The binder, a nanobody, covered a patch of strands and loops edged by a short stretch of helix on a cupin domain-containing protein from a Chloroflexota bacterium. Nothing was measured in a laboratory: every structure was predicted, and every effect was judged from the computed interface.

Target sequence: MPSVRLSDLEPLELIAGVSARIASSENIMLSHVEFDEGCQVPEHRHPNEQCGIVISGRIRFTIAGEEHVVEAGDFFMIPPNEIHSAVAIDGPAVALDIFVPPRSDYLERRNQAFGG

Starting nanobody sequence: QVKLQESGGGLVQPGGSLRLSCASSVPLRGFDYLGWYRQAPGKQRELVAGISSGGSTDYADSVKGRFTISRDDAKNTVFLQMNSLTTEDTAVYYCNAVSYYPEAKVEYWGQGTQVTVSS

Modelled complex:
């Protein structure tokens, strides 16, 4: 389908207080991520290149040990296999994450959560 | 910020009942495991009851048949129904939650609620 309504996607709970609605093509994954206030994705890495934009709120990324506060409207770039974490600060936050290639672990978790 | 808040503790006579509640600041479905632990004076904290995201429950032998763990996802609340209480059940009871993310396990703890069983 050439377009997808966000409301038609089931939210996947990534970790407590952080959920994502996922749409993926063969080569690119879009992940619309909602953070409750002060909730975080813990430190991790993945081979997928990640970039994106903060849609609302403020997110503090820690990338390669350095903190970057990204405001609504601003981009972020995370190289493949780079250790990173993210936390919503000063309220809830929303971001679009883009993964190349698609996160197979997210797809597996979605199948387990919603059947497949 | 994930926060867990226990309530429902207090003083009760032997043979009595209490219901503990644990309110979560976030939806329960984001946790992989929820549970109750307790710590009596001079003892280590021990598991009392747990419930998985799939609904499977687990109980310490000392409470089987007397305690029941349950969850209400609409209210973001976990419960511990405690029946047939004895003085051996006197402890601080803690709510615990676990979330897994690849390469990480994150645990959350409440502040605890005192249960005292005394005549």
């Amino acid at each position: 389908m050439p377009s997808v309504r966000l409301s038609d996607l089931e939210p996947l709970e990534l970790i407590a207080g952080v959920s994502a609605r996922i749409a993926s093509s063969e080569n690119i994954m879009l992940s619309h991520v909602e953070f409750d206030e002060g909730c975080q994705v813990p430190e991790h890495r993945h081979p997928n290149e990640q970039c994106g934009i903060v849609i609302s709120g403020r997110i503090r990324f820690t990338i390669a040990g350095e903190e970057h506060v990204v405001e609504a409207g601003d981009f972020f770039m995370i190289p493949p296999n780079e250790i990173h974490s993210a936390v919503a600060i000063d309220g809830p936050a929303v971001a679009l994450d883009i993964f190349v290639p698609p996160r197979s672990d997210y797809l597996e978790r979605r199948n387990q959560a919603f059947g497949g | 910020q994930v926060k867990l808040q226990e309530s429902g503790g207090g003083l009760v006579q032997p043979g009595g009942s209490l219901r503990l509640s644990c309110a979560s600041s976030v939806p329960l479905r984001g946790f992989d495991y929820l549970g109750w632990y307790r710590q009596a004076p001079g003892k280590q904290r021990e598991l009392v009851a747990g419930i998985s995201s799939g609904g499977s429950t687990d109980y310490a032998d000392s409470v089987k048949g007397r305690f029941t763990i349950s969850r209400d996802d609409a209210k973001n609340t976990v419960f511990l129904q405690m029946n047939s209480l004895t003085t051996e059940d006197t402890a601080v009871y803690y709510c615990n939650a676990v979330s897994y993310y690849p390469e990480a396990k994150v645990e959350y703890w409440g502040q605890g609620t005192q249960v005292t069983v005394s005549s």

Residues are numbered sequentially along each chain, without an antibody scheme. In the starting model, the binder's CDR1 lay along the target from Glu13 to Gly17, and its N-terminus met target Ala16 and Glu37. CDR3 reached from target Leu14, Ile15 and Ala16 across to Val41, Pro42 and His44, and on to Arg103 and Tyr106. This sequence was the first working design, meaning the best so far and the parent of the next variant. All mutations were in the binder.

The first variant combined Arg29Lys, Phe31Tyr and Tyr101Pro. Arg29 had formed a salt bridge with target Glu13, and Phe31 had rested on target Ala16. Tyr101 had sat among target Leu14, Ile15, Val41, Pro42 and His44, hydrogen bonding to Arg103 and Tyr106. When these mutations were applied, predicted contact with the target weakened greatly, and no reliable pose emerged. Replacing a well-surrounded aromatic ring with proline, which also constrains the backbone, was the likeliest cause, although the three changes were not separated.

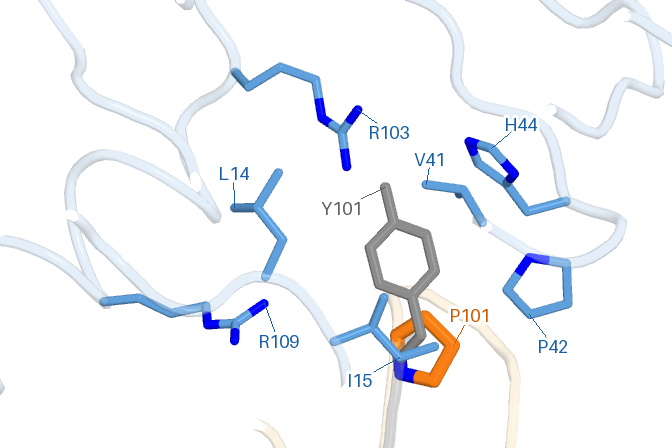
Tyr101Pro near target Leu14, Ile15, Val41, Pro42 and His44, with the old side chain gray, the new one orange and target residues blue. The close-ups each come from a single predicted structure, whose polar contacts are dashed; the discussion ignores those that don't recur across predictions.

Gly30Ile put a branched side chain on a CDR1 residue whose backbone had hydrogen bonded to that of target Ala16. Once it was made, the binder was expected to grip far more loosely than the working design. The complex could not be modelled with confidence. The loop may have needed glycine's small size or backbone freedom to lie so close to the target.

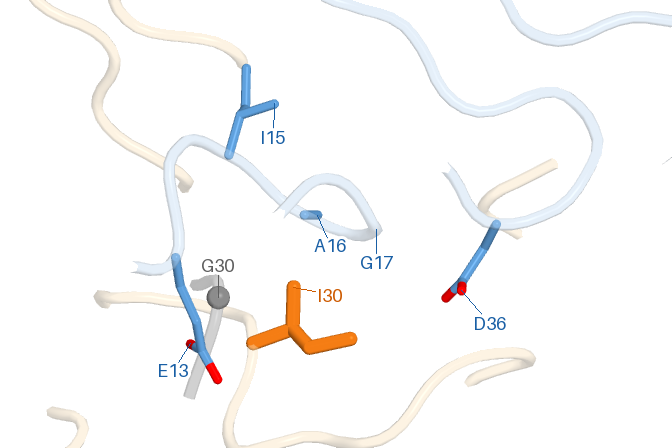
Gly30Ile beside target Glu13, Ile15, Ala16, Gly17 and Asp36.

Glu103Arg reversed the charge of a CDR3 residue that had only grazed target Arg45. As modelled, it appeared to impair binding severely, leaving the binder's placement uncertain. Repulsion between the two arginines was plausible, but so light a contact did not by itself explain the size of the loss.

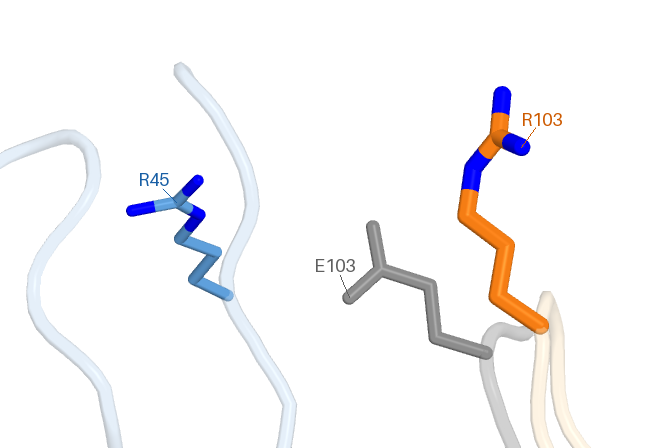
Glu103Arg and target Arg45.

Arg29Asp changed the CDR1 arginine that had lain against target Glu13 and paired with its charge. With aspartate in place, the binder underperformed the working design in the prediction. No dependable pose was available to inspect, but the mutation probably traded a salt bridge for two acidic groups facing each other.

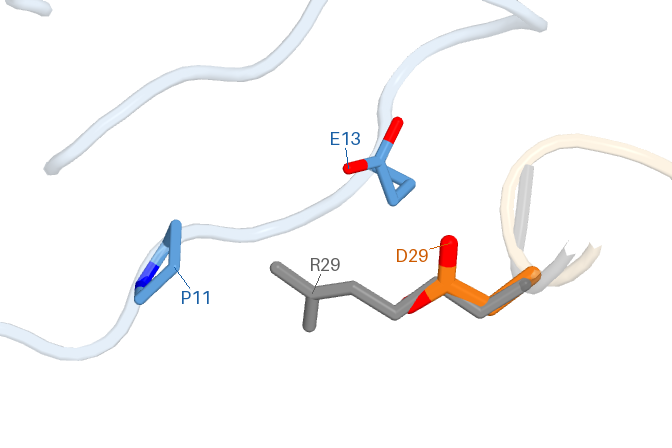
Arg29Asp with target Pro11 and Glu13.

Val26Met, Ser99Asn and Tyr100Glu came together. Val26 had touched target Gly17, while Tyr100 had only brushed target Leu14 and Arg109. Ser99 had sat against target Ile15 and hydrogen bonded to the backbone of Ala16. The computed consequence was greatly weakened binding, with no trustworthy arrangement of the two chains. Asparagine may have been too large to reproduce serine's close approach, though either of the other mutations could have contributed.

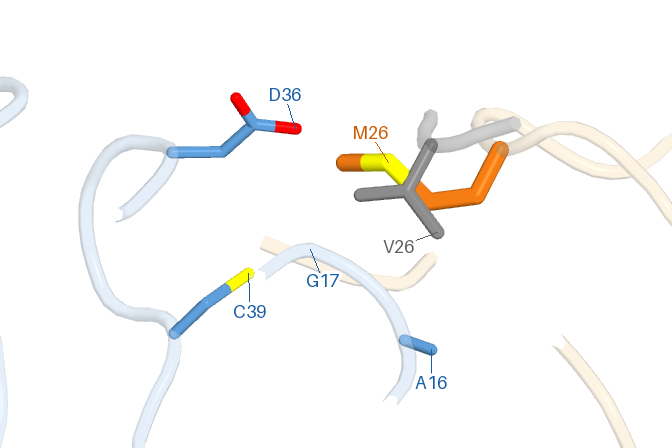
Val26Met among target Ala16, Gly17, Asp36 and Cys39.

The next variant carried Phe31Leu, Tyr100Val and Tyr101Arg. It replaced the ring on target Ala16, the ring skimming Leu14 and Arg109, and the ring in the pocket between Ile15 and His44. For predicted binding, the combination was very harmful, and the binder found no convincing position. A charged arginine would probably have suited that largely nonpolar pocket poorly, but its effect could not be separated from the loss of the other two rings.

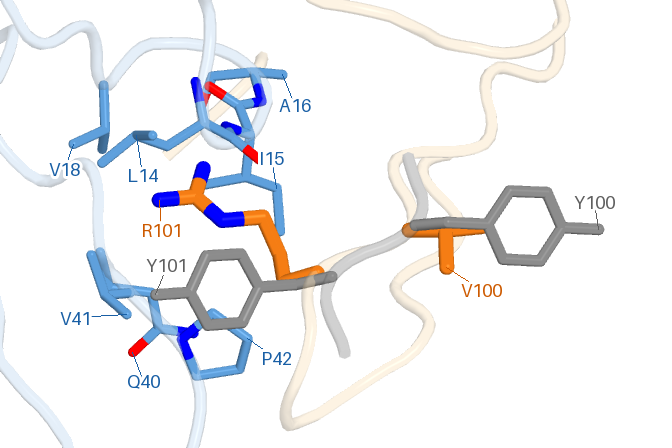
Tyr101Arg and Tyr100Val, overlaid on the earlier design's pose, near target Leu14, Ile15, Ala16, Val41 and Pro42.

Ala104Val enlarged a CDR3 side chain that had rested on target Pro42. When it was applied, modelled contact with the target strengthened. Valine stayed on Pro42, and binder Tyr101 now packed against target Tyr106 as well as hydrogen bonding to it. The extra methyl groups probably covered the nonpolar proline ring more fully and may have helped seat the loop. This variant became the working design.

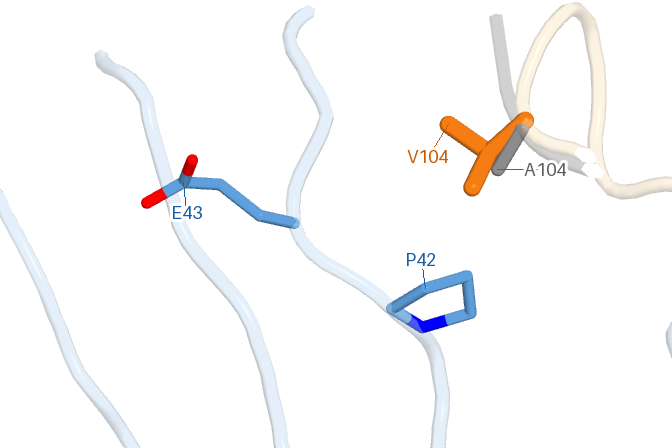
Ala104Val next to target Pro42 and Glu43.

Val26Ser, Arg29Tyr and Ser99Trp were then made together, at positions that had contacted target Gly17, Glu13, and Ile15 with Ala16, respectively. With these made, the predicted grip was far looser than the working design's, and the new contacts could not be established. Tryptophan seemed unlikely to fit where serine had approached the target backbone, and removing the positive charge near Glu13 may have added to the cost.

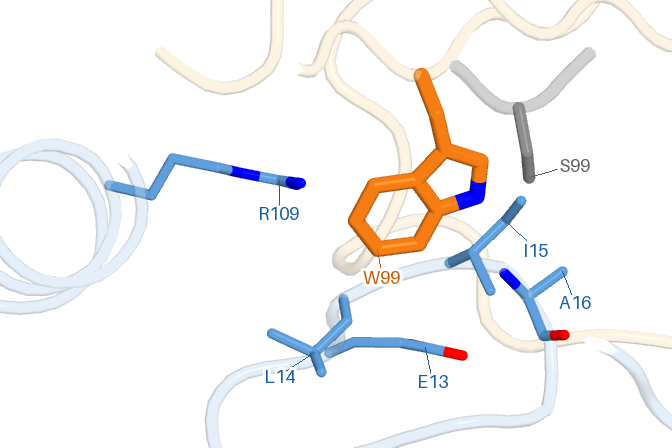
Ser99Trp with target Glu13, Leu14, Ile15, Ala16 and Arg109.

Another variant joined Leu34Met, Val98Ile and Tyr100Arg. Neither Leu34 nor Val98 had touched the target consistently, and Tyr100 had made only glancing contact with target Leu14 and Arg109. In the model, the set appeared to enhance binding. Arg100 made a hydrogen bond involving backbone with target Arg109, while Met34 and Ile98 still had no steady contact. Binder Tyr101 gained a hydrogen bond to target His44, and Ser99 lost its packing against target Ile15. These shifts suggested a small resettling of CDR3, without showing which mutation caused it. All three were carried forward.

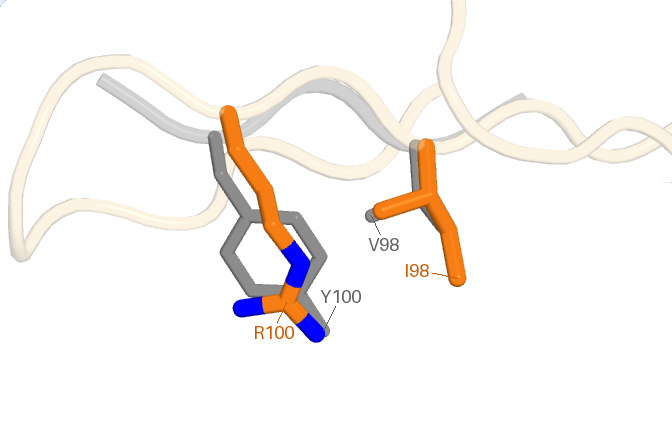
Tyr100Arg and Val98Ile, with no target residue near enough to be drawn.

Asp58Glu lengthened an acidic CDR2 side chain that had no lasting contact with the target. With it in place, the binder roughly matched the working design in predicted binding. Glutamate made no lasting contact either, as seemed reasonable for a conservative change outside the interface. Asp58 was retained.

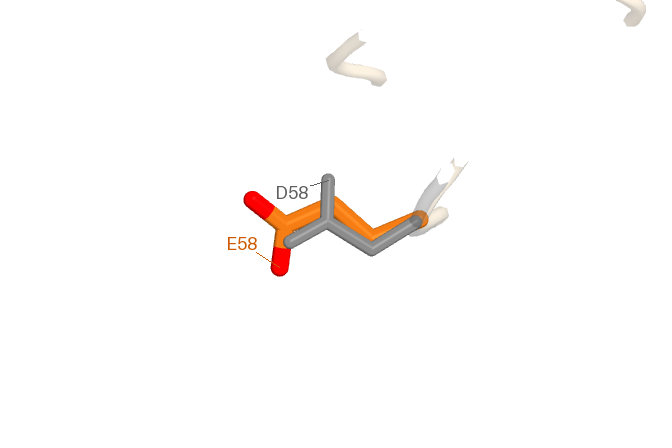
Asp58Glu, with no target residue within drawing range.

Tyr101Phe removed only the hydroxyl from the residue in the pocket, which at this stage had hydrogen bonded to target His44, Arg103 and Tyr106. The predicted consequence was weakened binding. Phenylalanine kept the packing against target Leu14, Ile15, Val41, Pro42, His44 and Tyr106, but made none of the hydrogen bonds. The ring thus appeared sufficient to hold the pose, with the hydroxyl adding strength through the pocket's polar groups. Tyrosine stayed.

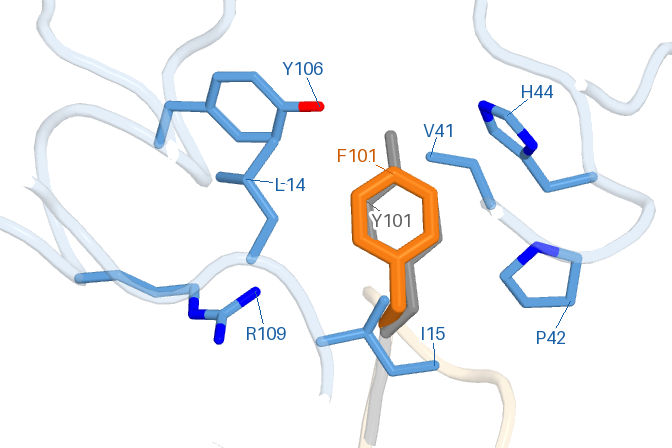
Tyr101Phe among target Leu14, Ile15, Val41, Pro42, His44 and Tyr106.

Pro102Met replaced a CDR3 proline that had lightly touched target Arg103, Asp105 and Arg109. For computed binding, the mutation was beneficial. Methionine packed against target His44, while binder Tyr101 gave up its hydrogen bond to that residue. The long, flexible side chain probably gained more from reaching the histidine than the lost bond had supplied, and releasing proline's backbone constraint may also have helped. Met102 joined the working design.

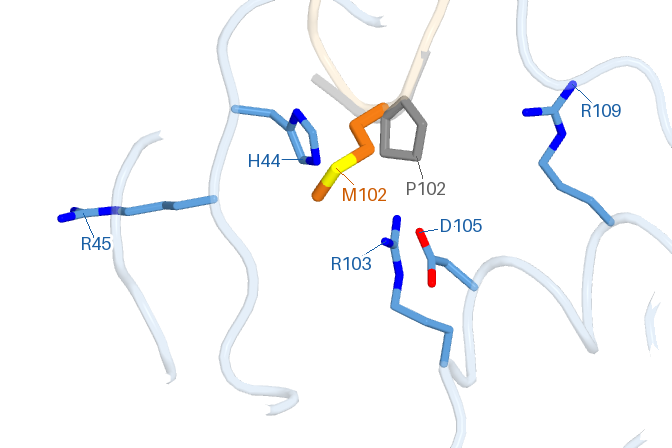
Pro102Met near target His44, Arg45, Arg103, Asp105 and Arg109.

Gly30Leu altered the CDR1 glycine, which by then only skimmed target Glu13, Ile15 and Ala16. When it was applied, the interaction was predicted to weaken sharply. Leucine did pack against Glu13 and Ala16, but binder Arg29 lost both its packing and its salt bridge with Glu13, and binder Val26 left target Gly17. The added side chain apparently made its contacts by displacing its neighbours, in keeping with the earlier isoleucine result.

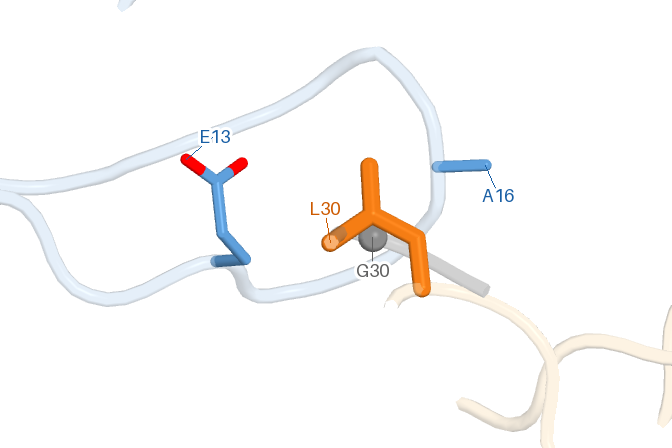
Gly30Leu beside target Glu13 and Ala16.

Ser99Ala, Tyr101Gly and Tyr108Phe were combined in CDR3. In the working design, Ser99 again lay against target Ile15 and still bonded to the Ala16 backbone, Tyr101 filled its pocket, and Tyr108 just reached target Ile15 and Ala16. Once the three were made, the binder was expected to hold on far more loosely, and it could not be placed reliably. Emptying the pocket probably dominated, although the loss of serine's hydroxyl and the change at position 108 were not tested alone.

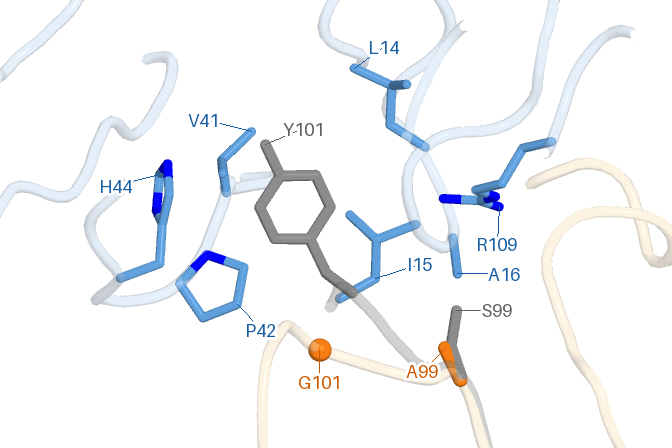
Tyr101Gly and Ser99Ala, overlaid on the earlier design's pose, with target Leu14, Ile15, Ala16, Val41, Pro42 and His44.

Ser99Glu changed only the serine that met target Ile15 and the backbone of Ala16. In the prediction, it appeared to impair binding heavily, and no credible pose remained. A longer, charged side chain probably could neither fit beside the nonpolar isoleucine nor replace the short hydrogen bond. This supported the suspicion that asparagine and tryptophan had also been too large here.

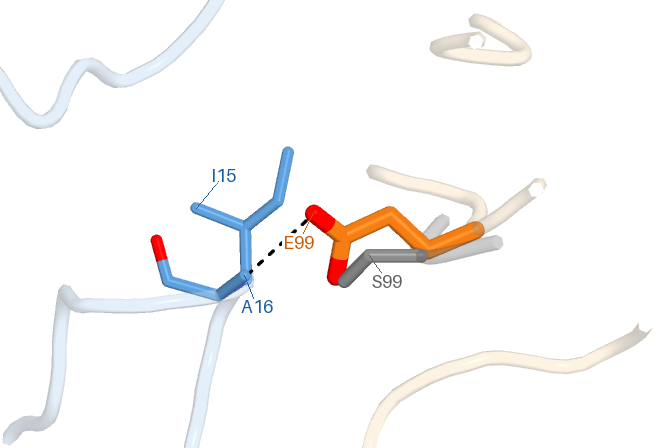
Ser99Glu next to target Ile15 and Ala16.

Gly30Val placed a smaller branched residue where glycine had grazed target Glu13, Ile15 and Ala16. With valine in place, the modelled binder fell far short of the working design. Valine pressed against Glu13 and Ala16, but packing was lost between binder Gln1 and target Gly38, binder Val26 and target Gly17, and binder Arg29 and target Glu13. All three branched replacements had now fared alike, suggesting that the loop had little room for a side chain here.

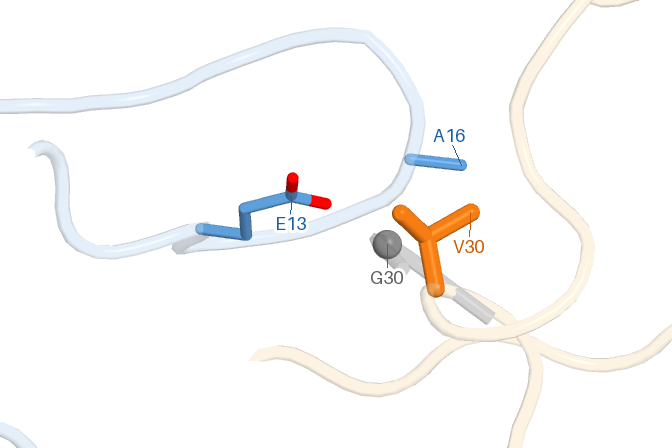
Gly30Val with target Glu13 and Ala16.

Val26Arg introduced a positive charge where valine had nestled against target Ala16, Gly17 and Asp36. The consequence was weaker predicted binding. Arg26 formed salt bridges with target Glu13 and Asp36 and still packed against Gly17 and Asp36, though no longer against Ala16. Binder Pro27 also gained contact with Glu13. However, binder Arg29 lost its packing and salt bridge there, and Gln1 lost its packing against target Gly38. The two arginines seemed to compete for one glutamate, and the new pairings apparently did not repay the disturbance. Val26 was kept.

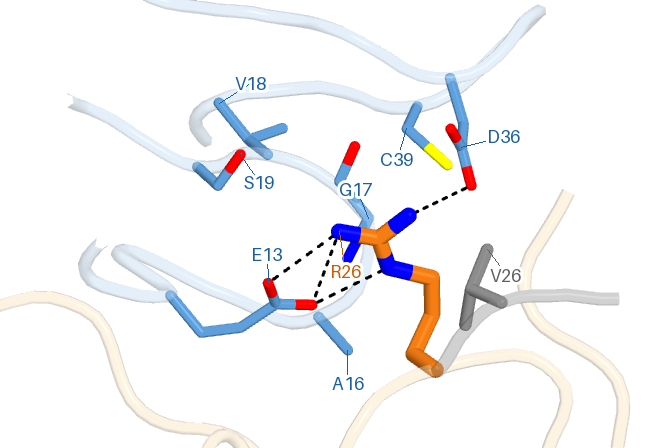
Val26Arg among target Glu13, Ala16, Gly17 and Asp36.

Met34Leu restored the original residue at a CDR1 position with no consistent target contact. For predicted binding, the reversal was essentially inconsequential, and leucine likewise stayed off the interface. The earlier gain from three mutations therefore probably came from Val98Ile, Tyr100Arg or both. The working design kept Met34.

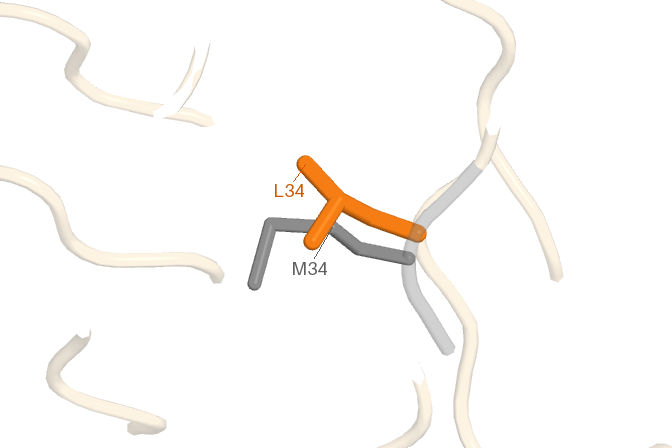
Met34Leu, with no target residue close enough to appear.

The best design overall was the one completed by Pro102Met, which also carried Leu34Met, Val98Ile, Tyr100Arg and Ala104Val. It was predicted to bind far better than the starting nanobody, and its interface was modelled with confidence.

Final sequence: QVKLQESGGGLVQPGGSLRLSCASSVPLRGFDYMGWYRQAPGKQRELVAGISSGGSTDYADSVKGRFTISRDDAKNTVFLQMNSLTTEDTAVYYCNAISRYMEVKVEYWGQGTQVTVSS

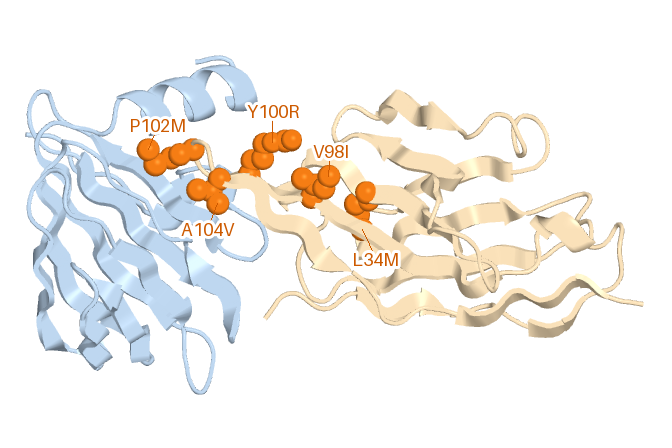
The whole final complex, with the target pale blue, the binder pale orange and side chains that differ from the start as orange spheres.

Taken together, the predictions favored an interface built around binder Tyr101, with its ring among target Leu14, Ile15, Val41, Pro42, His44 and Tyr106, and its hydroxyl available for hydrogen bonds to Arg103 and Tyr106. The gains came from CDR3 positions around it. Larger nonpolar side chains were preferred at 102 and 104, with methionine on target His44 and valine on target Pro42, while the unchanged Val106 covered target Ile15. Binder Ile98 and Arg100 were supported only as part of a group. Position 99 did best as serine, small enough to sit against Ile15 and able to bond to the target's Ala16 backbone.

In CDR1, the predictions favored the original contacts: a compact valine at 26, an arginine at 29 paired with target Glu13, and glycine at 30. Phe31 rested on target Ala16 but was never varied alone, and conservative changes at 34 and 58 made little difference. The changes to avoid were branched side chains at 30, a long or charged residue at 99, an acid at 29, arginine at binder positions 26 or 103, and loss of the ring or hydroxyl at 101. On this surface, new contacts did not improve predicted binding when they came at the expense of the existing CDR1 contacts.